# Reviewing a minibinder against Staphylococcus HisH

The surface covered by this binder was a patch of strands and neighbouring loops on Staphylococcus HisH, a subunit of imidazole glycerol phosphate synthase. The 63-residue minibinder lay against it with its first and third helices. All structures and outcomes here were computed, with each change in binding inferred from how a predictive model judged the interface, and none was measured.

Target sequence: MIVIVDYGLGNILNVQRAVQHLGYDVVVSRDPEVIERADQLILPGVGHFKDAMQAIDRYELAPLLKSQQKPIIGICLGMQLLYAFSEEGHVPGLGFFEGHVRAIETPYTVPHLGWNQLKSDVPGLDKDVYYVHTYQAPMNEDVVAYTDYGTQIPGIVQRGQYIGIQFHPEKSGDYGLDILAQALKGGWQHD

Starting binder: DRRERYEFEADLMFEIWDNAENEEELEEFLERLRSENGDPEYLERLEEVARFARAYFRRLEGR

Predicted complex (target, then binder):
């Protein structure tokens, strides 16, 4: 059973439909008992980092999520919330990944809006996916795939059982759904 | 300012995804939005996002 964590921000219906289409039992919840029974968690989100962390704090979700010791997939803002800190509001995140989320610095337009190609040493992570964001994770060893947009932008990150996807796999066609399926199967980093 | 720019473009793209499943529905939705708000700055930003939204649906439909 997969639980999509509902901290009250963002439209989660498209993510829920995508996970159901892939054949998983999925529940949307913030109930601690439901989250504790989940095999995997998805942390969705859109909007501002600070507002999302305030909502997470209101529902006391940070200690709960940190206690689970199970796979978490963060999507878009949800990926960024997995990081230690964000310059968007100058507040701490959940701290599953080290480093700071920072504003995209590029000669191109911001937000980064539209189809853009993934690049990776992993075969098959090499096609267009759909981005909508203005802040980015740092380029480091956790990055599985990135995109060029006048600077390098992490598109997929992984550290152990924690995965982040900056783009919207649920809106990136069949290719995006295939990426989400791979993440749900444990991703790209293996022993 | 930069935060406001992100909110508008991202919020609008998500609103489009909630109200349109193809380019025809996109154009119907955009026309409704134009009829509801005549502010020139709003309309300019709307048309910028509209170009990205058209490209989105065309890529999905025309592959």
């Amino acid at each position: 059973m997969i639980v999509i964590v509902d901290y009250g921000l963002g439209n989660i219906l498209n993510v829920q439909r995508a996970v159901q289409h892939l054949g998983y039992d999925v529940v949307v919840s913030r109930d601690p008992e439901v989250i504790e029974r989940a095999d995997q968690l998805i942390l969705p989100g859109v909007g501002h980092f600070k507002d999302a962390m305030q909502a997470i704090d209101r529902y006391e979700l940070a200690p709960l999520l940190k206690s689970q010791q199970k796979p978490i997939i963060g999507i878009c803002l949800g990926m960024q919330l997995l990081y230690a800190f964000s310059e968007e509001g100058h507040v701490p995140g959940l701290g599953f990944f080290e480093g700071h989320v920072r504003a995209i610095e590029t000669p191109y337009t911001v937000p980064h809006l539209g189809w853009n190609q993934l690049k990776s040493d992993v075969p098959g992570l090499d096609k267009d996916v759909y981005y909508v964001h203005t802040y980015q994770a740092p380029m480091n060893e956790d990055v599985v795939a990135y995109t060029d947009y006048g600077t390098q932008i992490p598109g997929i990150v992984q550290r152990g059982q924690y995965i982040g996807i900056q783009f919207h796999p649920e809106k990136s066609g069949d290719y995006g759904l295939d990426i989400l399926a791979q993440a749900l199967k444990g991703g790209w980093q293996h022993d | 300012d930069r935060r406001e720019r992100y909110e508008f473009e991202a919020d609008l793209m998500f609103e489009i995804w909630d109200n349109a499943e193809n380019e025809e529905e996109l154009e119907e939705f955009l026309e409704r939005l134009r009829s509801e708000n005549g502010d020139p700055e709003y309309l300019e930003r709307l048309e910028e996002v509209a170009r990205f939204a058209r490209a989105y649906f065309r890529r999905l439909e025309g592959r």

Binder helix 1 ran past the target's H48, P111, V46, H168 and Y130, while helix 3 met its L113, W115, D128, Y130 and K171. Each round made one or two swaps in the running best, initially the starting binder. Swap positions always refer to the binder.

## The middle of helix 1 and the end of helix 3

Round 1 looked at A to S at position 10 with M to G at position 13. The predicted call was much weaker binding. In helix 1, A10 had grazed the target's V132 and M13 had rested against its Y130, but the variant could not be placed reliably. Glycine removes a hydrophobic side chain and tends to loosen helices, a plausible cause, though the two swaps were not separated.

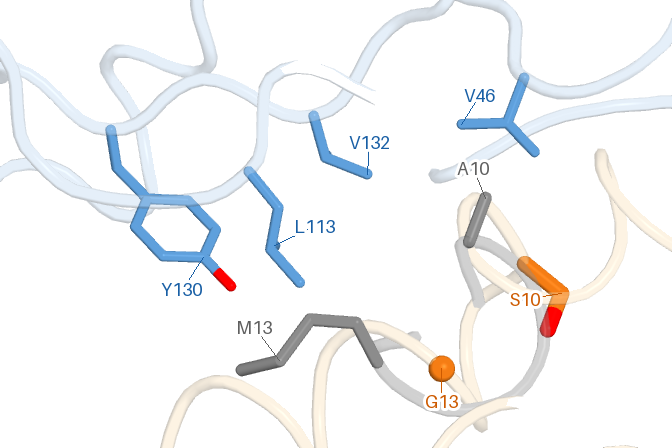
M to G at position 13 and A to S at position 10 near the target's V46, L113, Y130 and V132, with old side chains gray, new ones orange and target residues blue. Here and below, any dashes link polar atoms that lie close in one sampled model; some don't hold up in repeat predictions, and the text doesn't count them.

Round 2 changed L to P at position 60, and the predicted outcome for binding was a decline. Near the end of helix 3, L60 had leaned on the target's W115. Proline kept no consistent contact, and the neighbouring R59 lost its salt bridge to the target's D128, suggesting that proline disturbed the helix end.

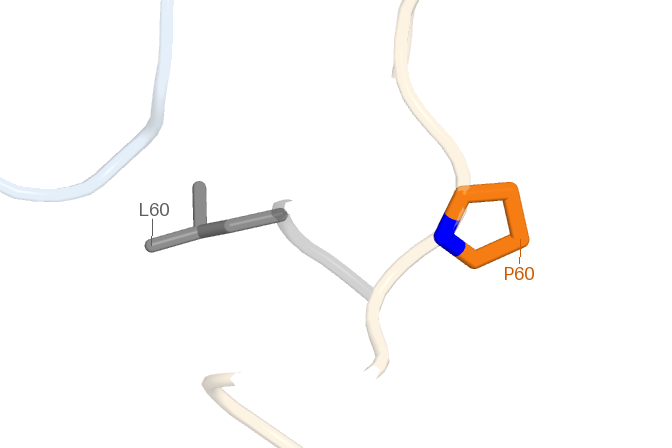
L to P at position 60, with the old binder laid onto the new pose and no target residue near enough to draw.

In round 3, the variant with F to D at position 14 was expected to associate far less readily than the running best. F14, in helix 1, had nestled against the target's V46 and H168, and without it the model found no dependable arrangement. A short, charged side chain is probably costly to bury beside valine.

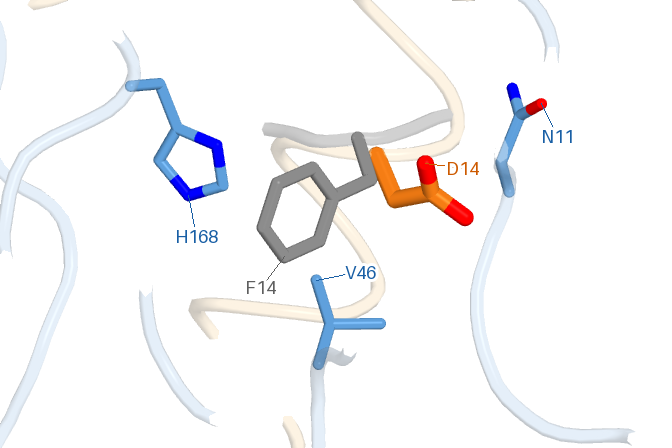
F to D at position 14, laid onto the earlier design's pose, with the target's N11, V46 and H168.

Round 4 tried L to A at position 60, which was predicted to reduce binding. The pose became uncertain. Alanine suits helices, so the likelier problem was that its methyl group could not cover the target's W115 as leucine had.

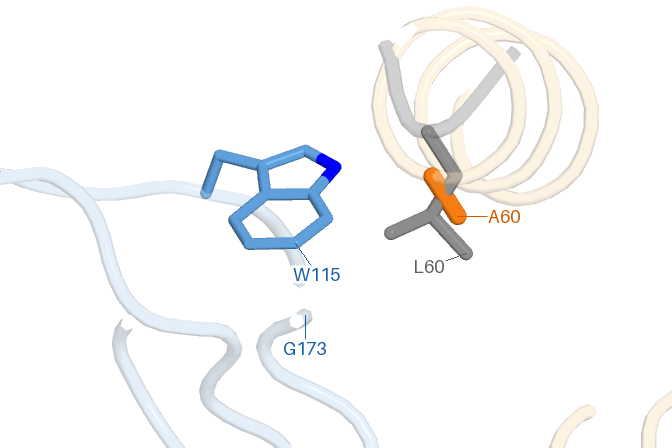
L to A at position 60, with the target's W115 and G173.

## The binder's aromatic side chains

Round 5 made two swaps, Y to L at position 6 and Y to D at position 56, and the computed outcome was a steep decline. Y6, early in helix 1, had touched the target's H133 and T134. Y56, in helix 3, had lain against the target's W115, Y130 and K171 and hydrogen-bonded to the K171 backbone. Both rings were gone and no reliable pose emerged, so the loss could not be assigned to either.

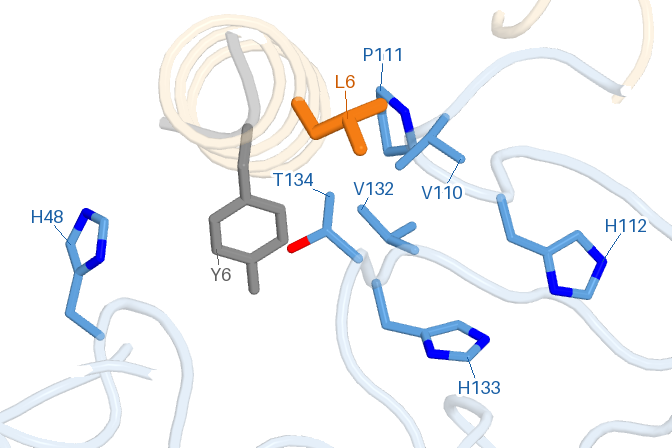
Y to L at position 6, laid onto the earlier design's pose, with target residues including V110, P111, H133 and T134.

Round 6's variant, with F to M at position 14 and Y to M at position 56, was modelled as associating much less readily. It had no trustworthy placement. Methionine is hydrophobic, but offers neither a flat ring nor the hydroxyl of Y56. Greasiness alone seemed insufficient at one or both sites.

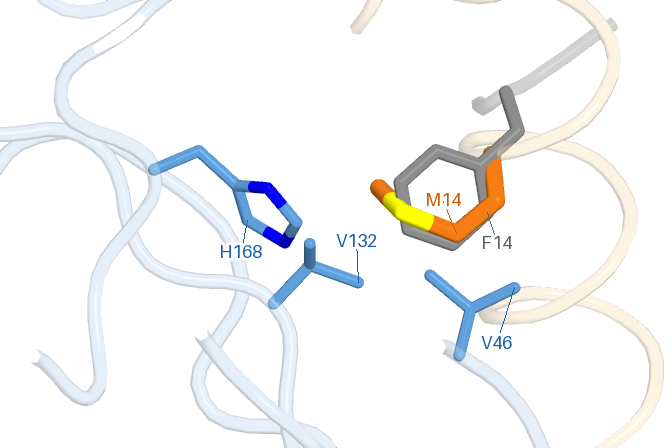
F to M at position 14, with the target's V46, V132 and H168.

Round 7 looked at Y to R at position 56, and the prediction was far weaker binding. The model could not settle on a complex. Arginine can stack on aromatic rings, but here it would bring a flexible, positive side chain near the target's K171, which may have outweighed any stacking.

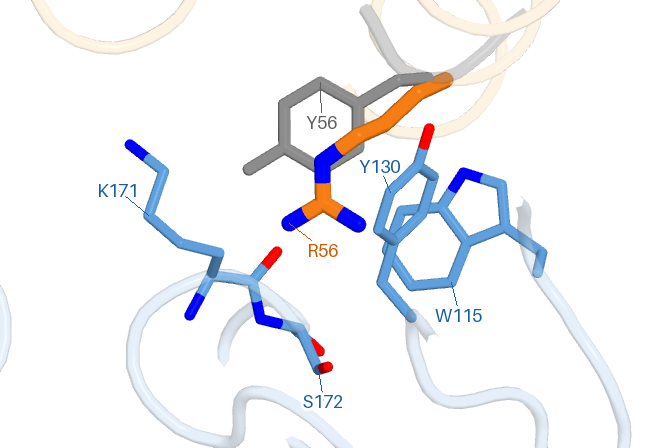
Y to R at position 56, laid onto the earlier design's pose, with the target's W115, Y130, K171 and S172.

In round 8 the swap was Y to F at position 56, and predicted binding declined. Phenylalanine still met the target's W115, Y130 and K171, but the hydrogen bond to the K171 backbone disappeared. Since only a hydroxyl had been removed and the loss was milder than with arginine, both the ring and its hydrogen bond appeared to contribute.

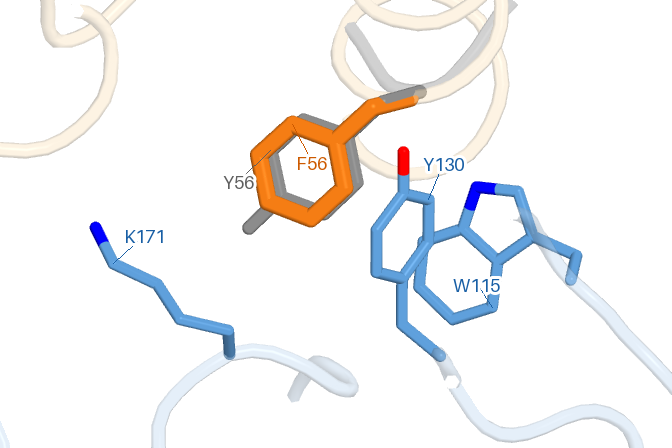
Y to F at position 56, with the target's W115, Y130 and K171.

## Around the target's N14 and L113

The round 9 variant, D to Q at position 18, was expected to associate about as readily as the running best. D18, late in helix 1, had only brushed the target's N14, and glutamine made no lasting contact. There was apparently little to lose, and the swap was not kept.

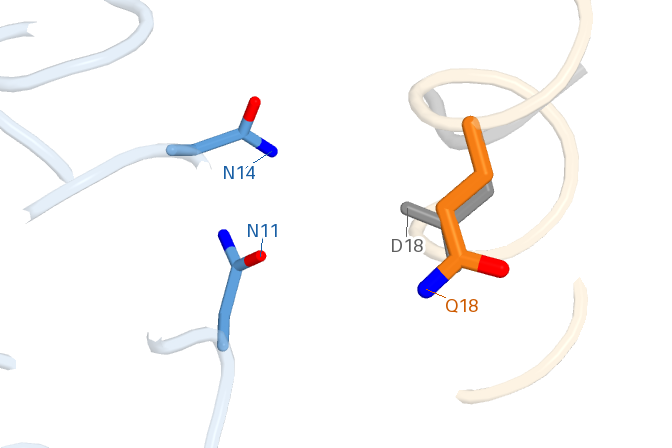
D to Q at position 18, with the target's N11 and N14.

Round 10 tried F to H at position 52, which was predicted to enhance binding. F52, in helix 3, had sat against the target's L113. Histidine preserved that contact and added a hydrogen bond to the L113 backbone, while the binder's F14 gained contact with the target's V132. A ring with polar nitrogens seemed to suit a spot offering both a hydrophobic side chain and accessible backbone. This became the running best.

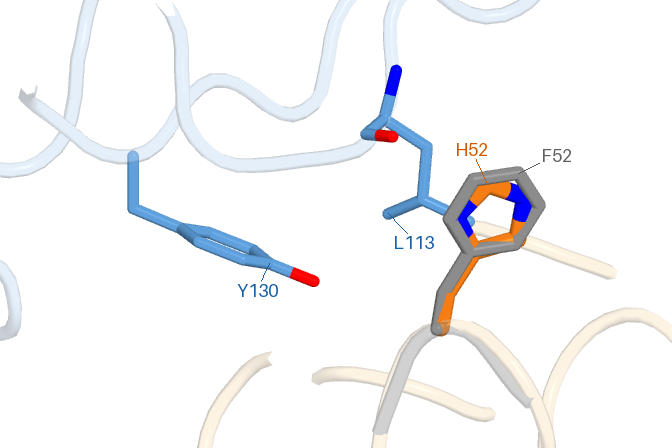
F to H at position 52, with the target's L113 and Y130.

## Around the target's Y130 and K171

Round 11 changed W to Y at position 17, and the modelled outcome was a large decline in binding. From helix 1, W17 had spanned the target's Y130, V132, H168 and K171. Tyrosine left the pose unresolved, so an aromatic ring was evidently not enough in itself.

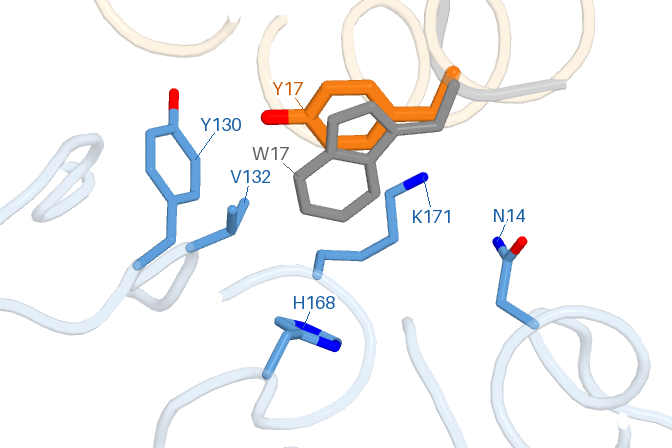
W to Y at position 17, laid onto the earlier design's pose, with the target's N14, Y130, V132, H168 and K171.

Round 12 brought Y to R at position 56 into the design carrying H52, and this variant was predicted to associate far less readily. As in round 7, replacing the ring that met the target's W115, Y130 and K171 left no credible pose. H52 did not make arginine acceptable.

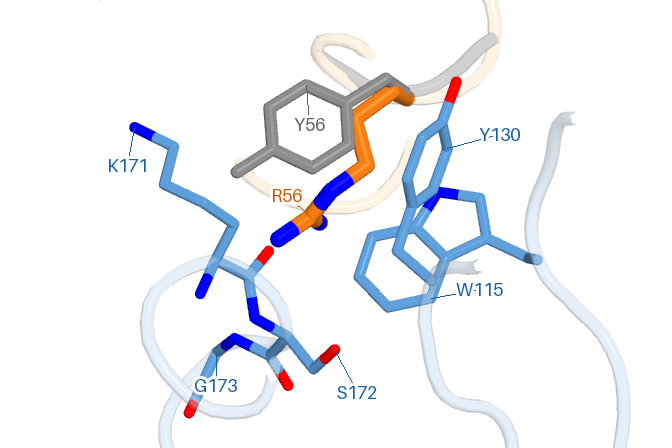
Y to R at position 56, laid onto the earlier design's pose, with the target's W115, Y130, K171, S172 and G173.

Round 13 looked at E to I at position 9 with W to Y at position 17. The predicted call was much weaker binding. E9, in helix 1, had rested on the target's P111, whereas isoleucine only skimmed its L113. Y17 touched the target's Y130 and K171 and hydrogen-bonded to Y130, but no longer reached V132 or H168. Tyrosine had already fared badly alone, so the effect of isoleucine remained unclear.

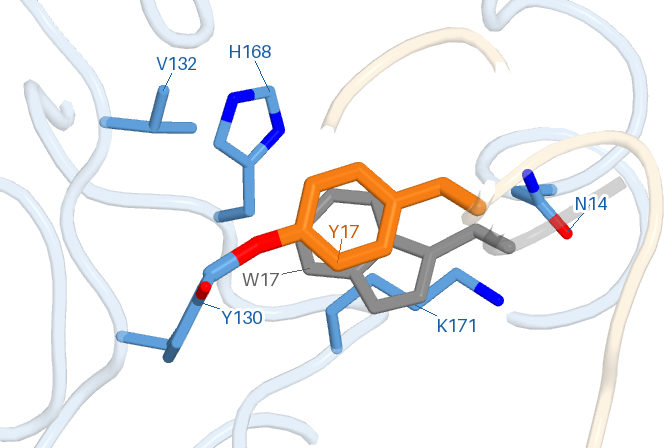
W to Y at position 17, with the target's N14, Y130, V132, H168 and K171.

## Around the target's V46, H168 and W115

Round 14 paired F to H at position 14 with L to M at position 60, and the predicted outcome for binding was an improvement. Like phenylalanine, H14 lay against the target's V46 and V132, but it engaged H168 through a hydrogen bond. The longer M60 kept the target's W115 and also reached G173. Elsewhere, binder A10 gained contact with the target's P111, and binder R3 lost contact with its H48. Either swap could have supplied the gain, and both entered the running best.

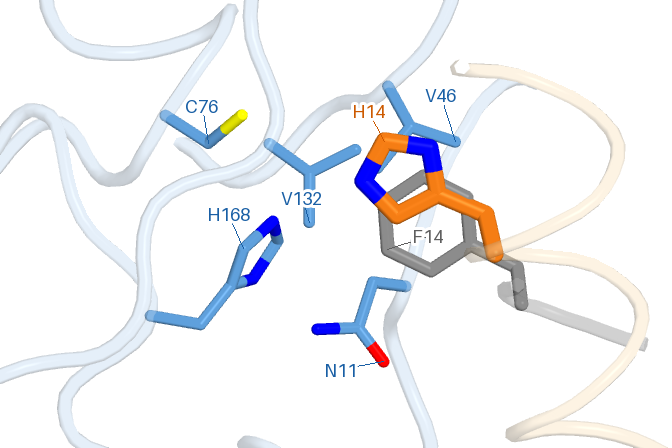
F to H at position 14, with the target's N11, V46, C76, V132 and H168.

With H to V at position 14, the round 15 variant was expected to associate less readily. Valine retained the target's V46 but lost V132 and the hydrogen bond to H168, and binder A10 left the target's P111. The site seemed to reward histidine's reach and polarity, although this comparison did not rank histidine against phenylalanine.

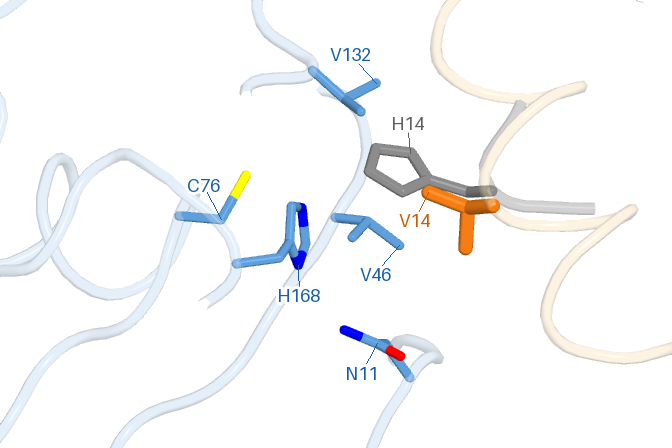
H to V at position 14, with the target's N11, V46, C76, V132 and H168.

## Around the target's H48 and E88

Round 16 tried E to R at position 7, which was predicted to leave binding essentially unchanged. E7, in helix 1, had touched the target's H48 and sat near the like charge of its E88. Arginine kept the H48 contact, added a hydrogen bond to it and formed a salt bridge with E88. These attractive contacts did not explain the flat result, and the swap was not carried forward.

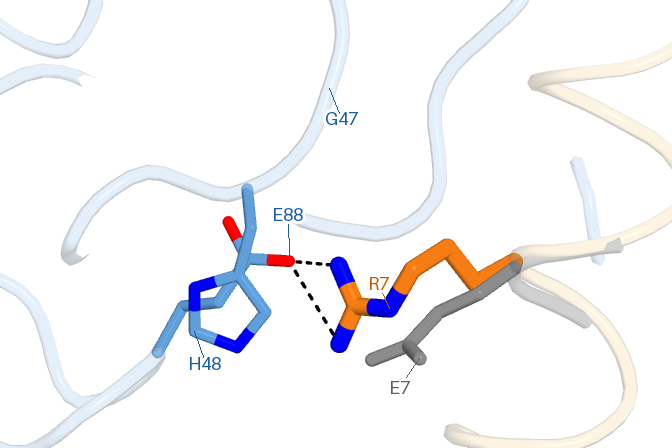
E to R at position 7, with the target's G47, H48 and E88.

## Position 17 and the target's Y130

Round 17 changed W to N at position 17, and computed binding fell sharply. With tryptophan's contacts to the target's Y130, V132, H168 and K171 removed, the binder had no dependable position. A small polar amide was probably a poor match for these largely nonpolar contacts.

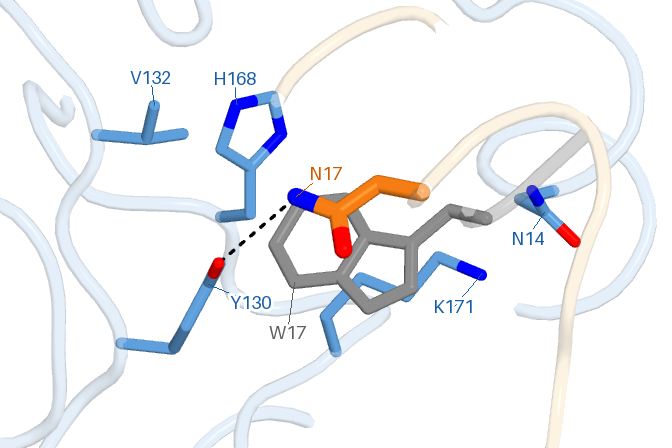
W to N at position 17, with the target's N14, Y130, V132, H168 and K171.

In round 18, the variant with W to L at position 17 was predicted to associate more readily than the running best. Leucine's side chain met only the target's Y130, while its backbone hydrogen-bonded to the target's K171. Binder H14 gained a hydrogen bond to the target's V132 backbone and closer contact with H168, and binder D18 gained a hydrogen bond to the target's N14. A compact hydrophobe may have let helix 1 seat better, without the polar ends of tyrosine or asparagine. The swap was kept.

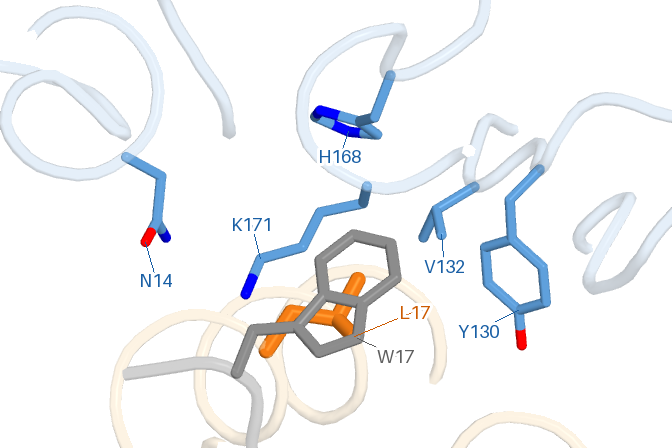
W to L at position 17, with the target's N14, Y130, V132, H168 and K171.

## The resulting interface

The round 18 design was the best overall, with a confidently modelled interface and far better predicted binding than the start. It carried F to H at positions 14 and 52, W to L at position 17 and L to M at position 60.

Final binder: DRRERYEFEADLMHEILDNAENEEELEEFLERLRSENGDPEYLERLEEVARHARAYFRRMEGR

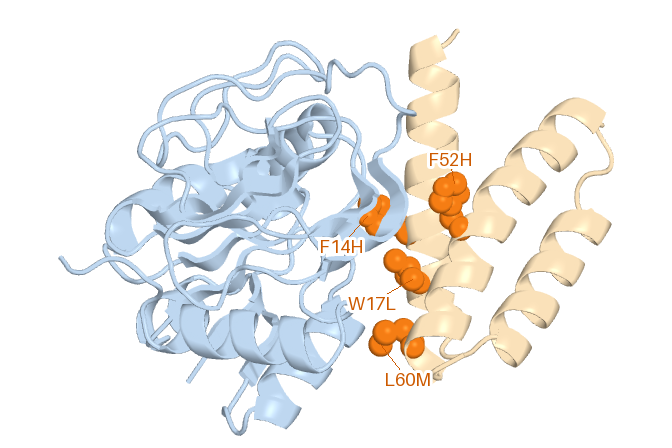
The whole final complex, with the target pale blue, the binder pale orange and the side chains that differ from the start as orange spheres.

On helix 1, the predictions favored histidine at position 14, fitting against the target's V46 and V132 and hydrogen-bonding to H168 and the V132 backbone. At position 17 they preferred leucine to tryptophan against the target's Y130. Binder M13 covered the target's L113, Y130 and V132, and binder E21 paired with its R17, though neither was tested alone.

On helix 3, they favored tyrosine at position 56, with its ring against the target's W115 and Y130 and its hydroxyl available to the K171 backbone. Histidine suited position 52 beside the target's L113, although its hydrogen bond was not seen in the final model. Position 60 needed a sizeable hydrophobe, leucine or methionine, on the target's W115, next to the salt bridge from binder R59 to the target's D128.

The predictions argued against aspartate or valine at position 14, tyrosine or asparagine at 17, proline or alanine at 60, and every replacement tried at 56. The swaps at positions 7 and 18 made little difference. Overall, the modelled interface favored close-fitting hydrophobic side chains together with rings able to hydrogen-bond to the target.